Fitting an antibody to molybdopterin converting factor subunit 1

How do you grip a surface where greasy side chains sit right beside charged ones? That is the problem at this largely helical site on an archaeal protein, molybdopterin converting factor subunit 1. Covering hydrocarbon is generally favorable, but polar groups that lose their water need new partners. Our binder is an antibody Fv. Every complex here is a computed model, and every binding outcome is a prediction drawn from those models.

Here is the target: MLLKVKYFARFRELAGKGEEDFEVGDGINVLDLKKMILNDHPLLLSYESSMIVARNDNFARDEEYLRAGDEIDFFPPVSGG

Here is the starting design: VH: QVQLKESGPGLVAPSQSLSITCTVSGFSLQIYHVNWVRQPPGKGLEWLGMIRHSGIELYNSALKSRLSISKDNSKSQVFLKMNSLHTDDTARYYCARGDRYAMDYWGQGTTLTVSS VL: DIQMTQSPASLSASVGETVTITCRASGNADNGVAWYQQKQGKSPQLLVYYADRLADGVPSRFSGSGSGTQYSLKINSLQPEDFGSYYCQHESTTSVTFGGGTKLEIK

Predicted complex (target, then binder):
Amino acid sequence: MLLKVKYFARFRELAGKGEEDFEVGDGINVLDLKKMILNDHPLLLSYESSMIVARNDNFARDEEYLRAGDEIDFFPPVSGG
Amino acid sequence: QVQLKESGPGLVAPSQSLSITCTVSGFSLQIYHVNWVRQPPGKGLEWLGMIRHSGIELYNSALKSRLSISKDNSKSQVFLKMNSLHTDDTARYYCARGDRYAMDYWGQGTTLTVSS
Amino acid sequence: DIQMTQSPASLSASVGETVTITCRASGNADNGVAWYQQKQGKSPQLLVYYADRLADGVPSRFSGSGSGTQYSLKINSLQPEDFGSYYCQHESTTSVTFGGGTKLEIK
Repeated sequence: MLLKVKYFARFRELAGKGEEDFEVGDGINVLDLKKMILNDHPLLLSYESSMIVARNDNFARDEEYLRAGDEIDFFPPVSGG
Repeated sequence: QVQLKESGPGLVAPSQSLSITCTVSGFSLQIYHVNWVRQPPGKGLEWLGMIRHSGIELYNSALKSRLSISKDNSKSQVFLKMNSLHTDDTARYYCARGDRYAMDYWGQGTTLTVSS
Repeated sequence: DIQMTQSPASLSASVGETVTITCRASGNADNGVAWYQQKQGKSPQLLVYYADRLADGVPSRFSGSGSGTQYSLKINSLQPEDFGSYYCQHESTTSVTFGGGTKLEIK
């Protein structure tokens, strides 16, 4: 399935891009995608525990399964950051 | 449970090719990288290369001309091929899962001896 | 590629002592440094990743530190099971490099 991944604020600089398409197999959840993103984008690793993830404009839980056409947004922490 | 297991020929003659298979379980090759590392007897660790979850291949620059890494996600297998073997290629060969810029799970390794 | 110069190459210590092993990177490693333990005849095991993060199941007497070009692994209160070889490793987006290793022996 094809997903749209977007990086916001400083994450665009750290990932080197503002968005990318992701081809993944069925049965992939938000946690799995986070692992793939952290493995692809080393500078995001310092935000592993504090990054905010949204799926289709709603805060995403790690256990949520992804669906074809989903938009997944990655944000740095809002305050203190 | 995360496991990796290497399977290779054991003994190979000089100038021939090596093929080693890493069979993984407990994780998806669509999510994690897999590294290949070797260790000659009594010596340190040498990184050979990796295949990323995306299929992108990286190689040790000193060995790149002789190495090929590929995978089959559906079979949970990663393959290492090394051409033009020398006796200096005698070593224990490991596959290891890549996560967060480290190798968090390792196979037991398989020994390759290159001898006439 | 960033080269890792690990020191000392060998180290003798007694149970209960505290030891430190160091790695110097040839350029800024950006905390992309990991530490491994390898016991005789066994596969390496991850101790520390991202310079100072302890891997799951690793005893708290192990700790990593450092930044830039200087990185260290510290082992407090050595136990009999801690003797073996230790390796640092750097990973970038293009390559992986191991240090030369440190053999830790019982005195």

Numbering runs sequentially along each chain, without an antibody numbering scheme. Binder residues are labeled heavy or light, and all others belong to the target. The starting design is our first running best.

1. We begin with heavy Y32I, in CDR-H1, where the tyrosine hydrogen-bonds to the target's K35. The prediction is a worse binder. The variant has no reliable placement, so we can only infer that it misses the bond, which an isoleucine side chain cannot make.

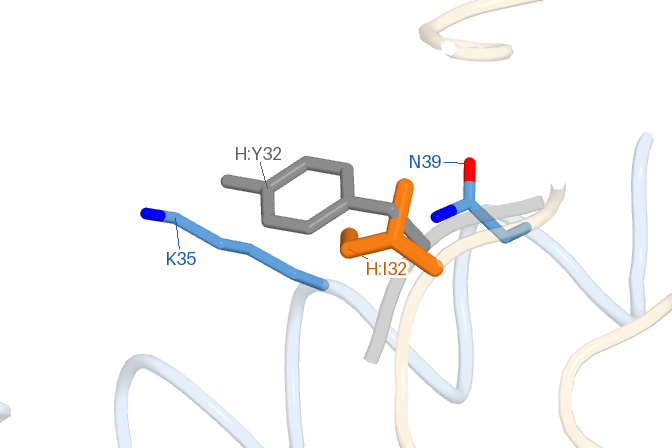
Heavy Y32I is overlaid on the earlier pose near target K35 and N39, with the old side chain gray, the new one orange and target residues blue. Dashes in these pictures mark polar contacts in a single prediction; the discussion ignores those that don't recur across predictions.

2. Heavy R100E changes a CDR-H3 arginine that lies against L45, forms a salt bridge with E48 and bonds to N39 through its own backbone. This weakens predicted binding. The new contacts are uncertain, but a negative charge facing E48 would probably turn attraction into repulsion.

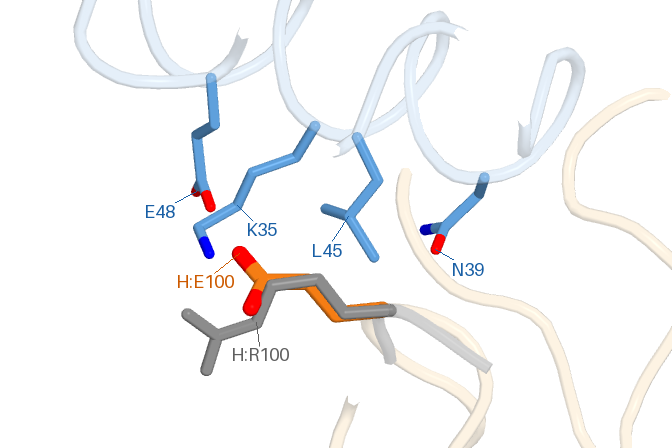
Heavy R100E is shown with target K35, N39, L45 and E48.

3. Light Y50T replaces a CDR-L2 tyrosine resting on L45. When it enters the running best, modeled binding is weakened. No dependable pose emerges, though threonine may simply be too short to cover the leucine as the ring does.

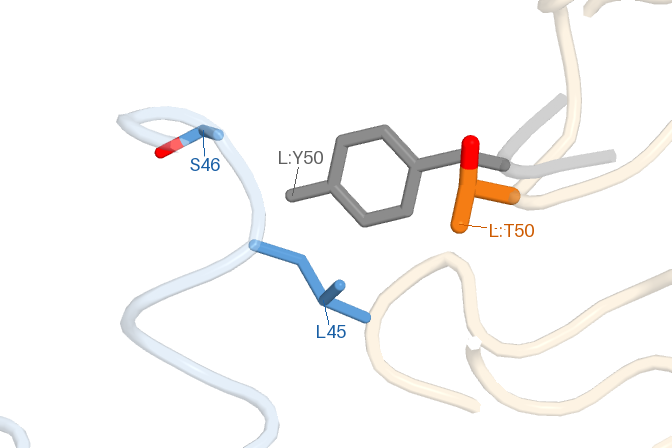
Light Y50T appears beside target L45 and S46.

4. Next door in the framework, light Y49N replaces a tyrosine that only grazes E48. Our calculations indicate that this disfavors complex formation. The variant's placement is unresolved, and so faint an original contact does not explain the loss.

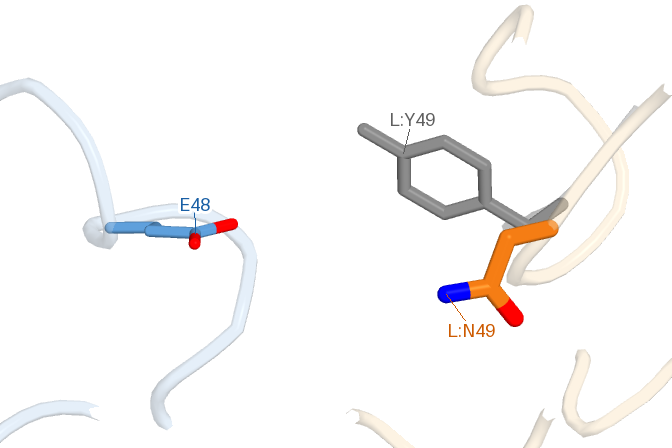
Light Y49N is drawn with target E48.

5. Heavy R100Q returns to the arginine that meets N39, L45 and E48. Here we compute weaker binding. There is no trustworthy geometry to inspect, but since neutral glutamine loses ground as glutamate does, repulsion cannot be the whole story. Arginine's positive charge and reach probably matter in themselves.

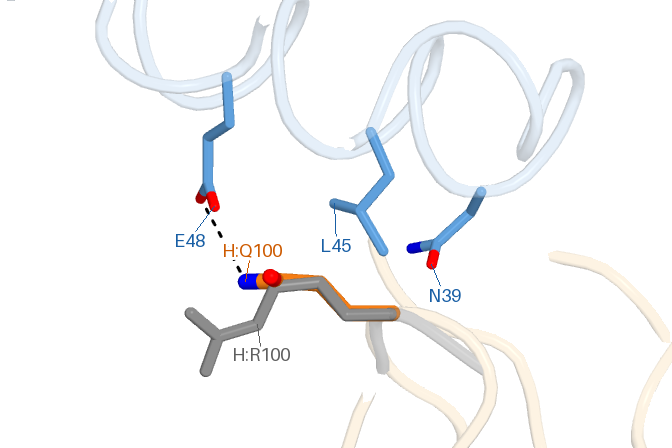
Heavy R100Q is shown near target N39, L45 and E48.

6. Heavy Y101T changes a CDR-H3 tyrosine that leans on P42. The variant shows far better predicted binding and becomes the running best. Threonine keeps P42 and also touches L45, while light D30 comes into contact with L43. Perhaps the smaller side chain lets the antibody settle closer.

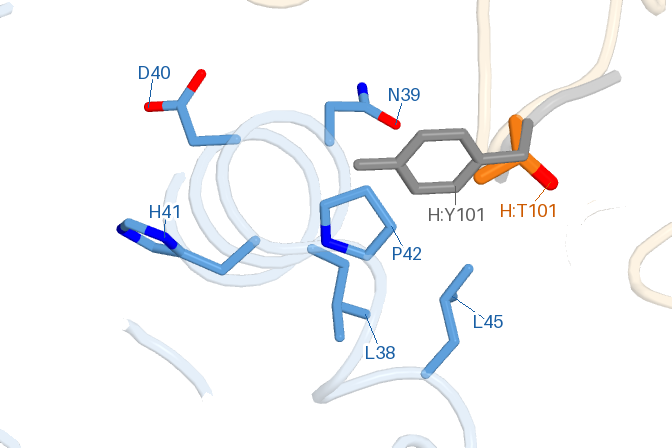
Heavy Y101T appears among target residues including N39, P42 and L45.

7. On that background we try light G32L, in CDR-L1, where glycine makes no consistent contact with the target. The prediction is a far better binder, so this change is carried forward too. Leucine now lies against P42, plausibly filling empty space beside the proline's nonpolar ring.

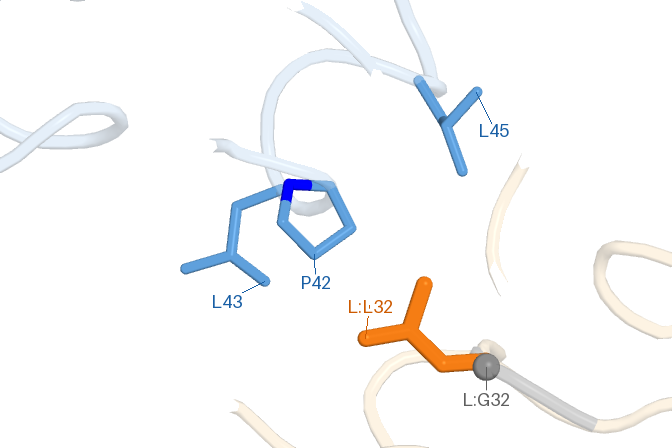
Light G32L is drawn with target P42, L43 and L45.

8. Heavy I31L alters a CDR-H1 isoleucine nestled among I28, D32, K35 and M36. It greatly weakens predicted binding. Leucine retains D32 and M36 but loses I28 and K35. These side chains are isomers, so the likely issue is shape: moving a branch spoils the fit.

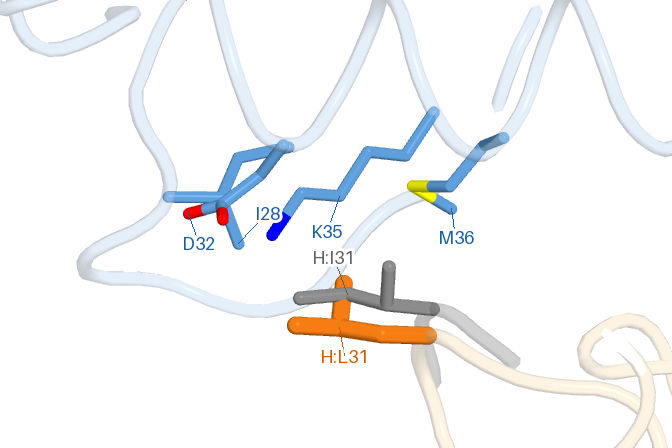
Heavy I31L is shown with target I28, D32, K35 and M36.

9. Light R53Q replaces a CDR-L2 arginine that hydrogen-bonds to the L45 backbone and pairs its charge with E48. With this change in the running best, modeled binding is weakened. Glutamine holds no lasting contact, presumably because it is shorter and uncharged.

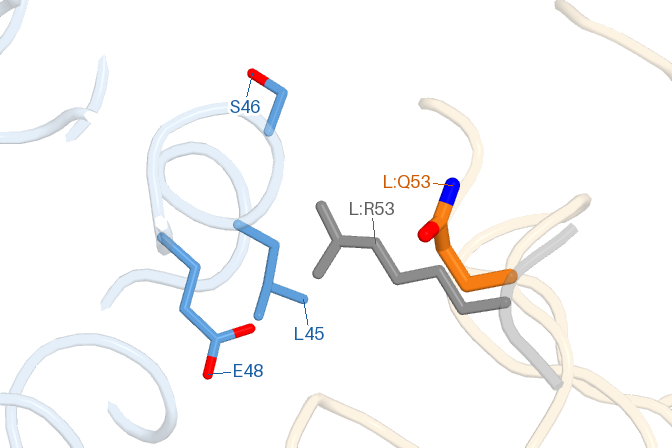
Light R53Q appears near target L45, S46 and E48.

10. Light D30Y changes the CDR-L1 aspartate that touches L43. Our calculations indicate a roughly neutral effect on complex formation, and we keep the aspartate. Tyrosine touches L43 as well, which suggests that this contact accepts quite different chemistries.

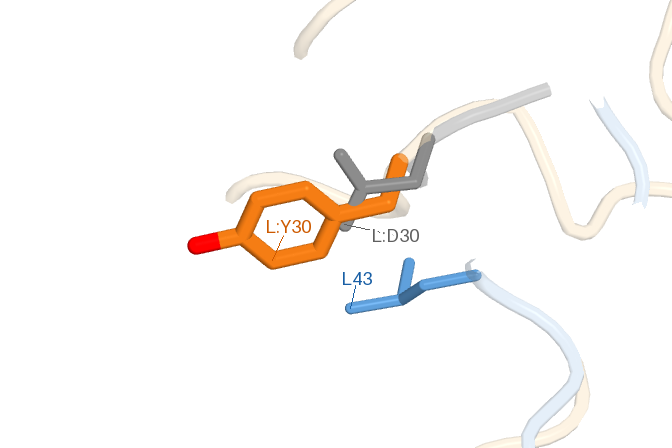
Light D30Y is drawn beside target L43.

11. Light Y50H revisits the tyrosine that, in the running best, covers L45 and S46. We compute essentially unaltered binding, and the tyrosine stays. Histidine meets the same residues, so a flat ring may supply what threonine could not.

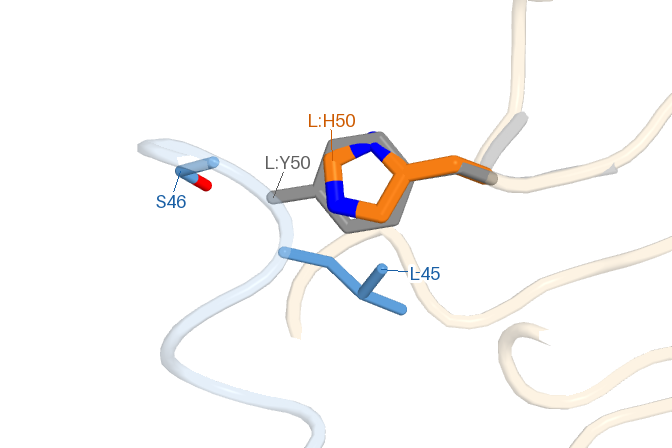
Light Y50H is shown with target L45 and S46.

12. Light R53M again replaces the arginine linked to E48 and the L45 backbone. The variant shows much poorer predicted binding. Methionine merely brushes L45 and S46. Length apparently cannot stand in for a charged group that donates hydrogen bonds.

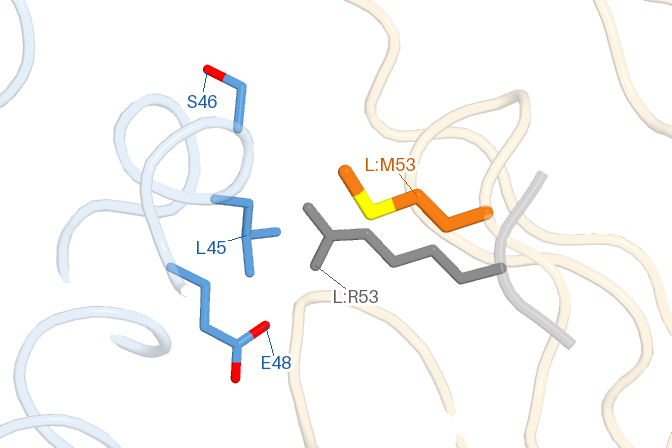
Light R53M appears with target L45, S46 and E48.

13. Heavy I31P puts proline where isoleucine contacts I28, D32, K35 and M36. The prediction is a worse binder. Proline keeps all but I28 and adds a backbone hydrogen bond to N39, while heavy Y32 presses against K35. Leucine also loses I28, so reaching that residue may matter more than these gains.

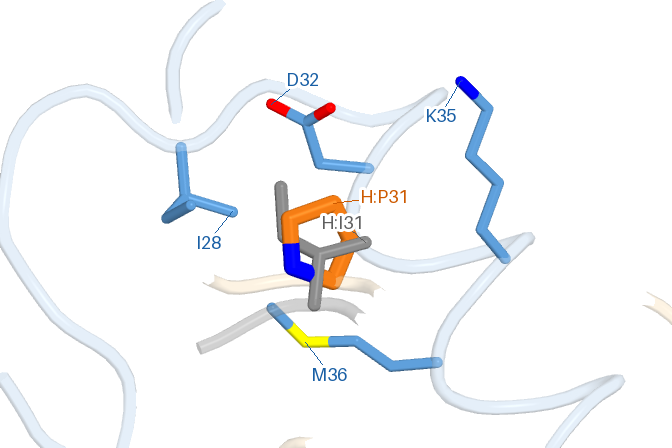
Heavy I31P is drawn among target I28, D32, K35 and M36.

14. Light R53P puts proline in place of the arginine that engages the L45 backbone and E48. This weakens predicted binding. Proline finds no stable partner on the target, and as with glutamine and methionine, the likely cost is losing arginine's polar interactions.

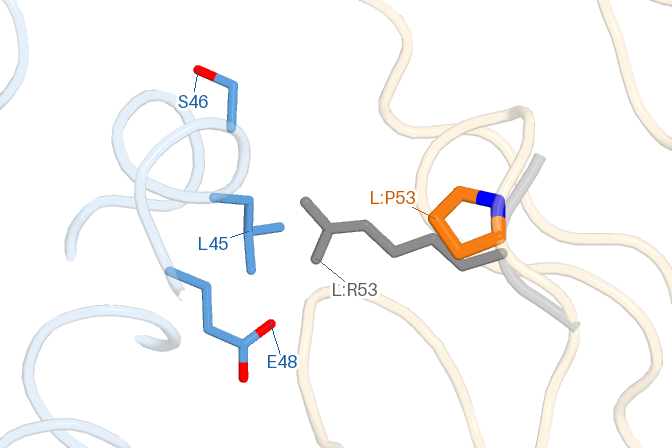
Light R53P is shown near target L45, S46 and E48.

15. Heavy H53Y changes a CDR-H2 histidine that sits against M36 and D40 and hydrogen-bonds to the latter. When it enters the running best, modeled binding is sharply weakened. Tyrosine preserves those interactions and reaches F22, and heavy Y32 gains packing against K35, but heavy Q30 loses its bond to the G25 backbone. The larger ring may displace the neighboring loop, at a cost the added contacts cannot repay.

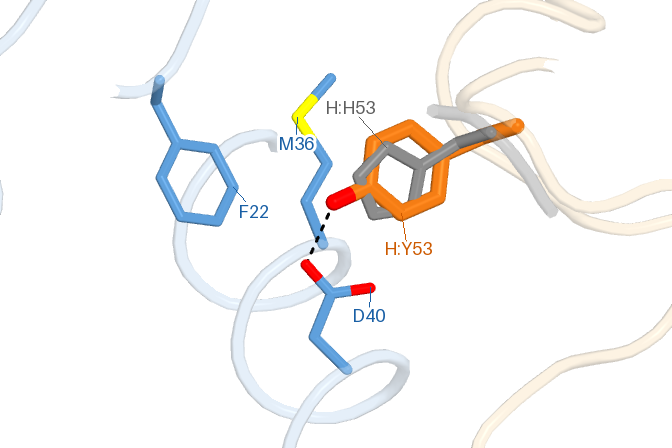
Heavy H53Y appears with target F22, M36 and D40.

16. Light Y50R replaces the ring lying over L45 and S46. Our calculations indicate that this strongly disfavors complex formation. The new arginine touches L45 and bonds to its backbone, while light R53 loses its own hold on that backbone and its salt bridge with E48. The arginines probably compete for the same spot.

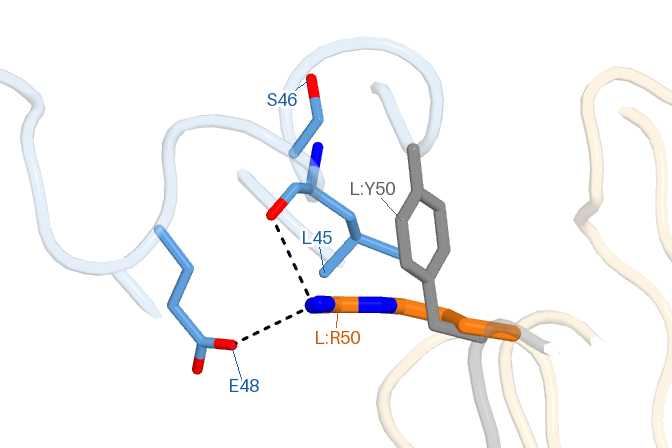
Light Y50R is drawn with target L45, S46 and E48.

The best design overall is heavy Y101T + light G32L, with a confidently modeled interface and far better predicted binding than the start.

Here is its sequence: VH: QVQLKESGPGLVAPSQSLSITCTVSGFSLQIYHVNWVRQPPGKGLEWLGMIRHSGIELYNSALKSRLSISKDNSKSQVFLKMNSLHTDDTARYYCARGDRTAMDYWGQGTTLTVSS VL: DIQMTQSPASLSASVGETVTITCRASGNADNLVAWYQQKQGKSPQLLVYYADRLADGVPSRFSGSGSGTQYSLKINSLQPEDFGSYYCQHESTTSVTFGGGTKLEIK

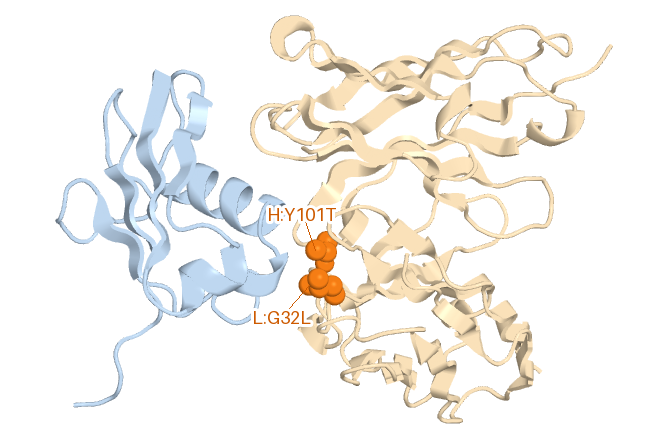
The whole final complex shows the target in pale blue and the binder in pale orange, with side chains that differ from the start as orange spheres.

So what does this target want? Around P42, the predictions favor moderately sized side chains that offer nonpolar contact: threonine at heavy 101 and leucine at light 32. Toward E48 and L45, they favor long, positive arginines at heavy 100 and light 53, with a ring, tyrosine or histidine, at light 50. Around K35, M36 and D40, they favor isoleucine's particular branching at heavy 31, a hydrogen-bonding tyrosine at heavy 32 and a compact histidine at heavy 53. Light 30 accepts aspartate or tyrosine, while light 49 prefers tyrosine to asparagine for reasons that remain unclear.

The predictions argue against removing the positive charges facing E48, reshaping the side chain that reaches I28, or gaining a contact at the expense of a neighbor's hydrogen bond or salt bridge.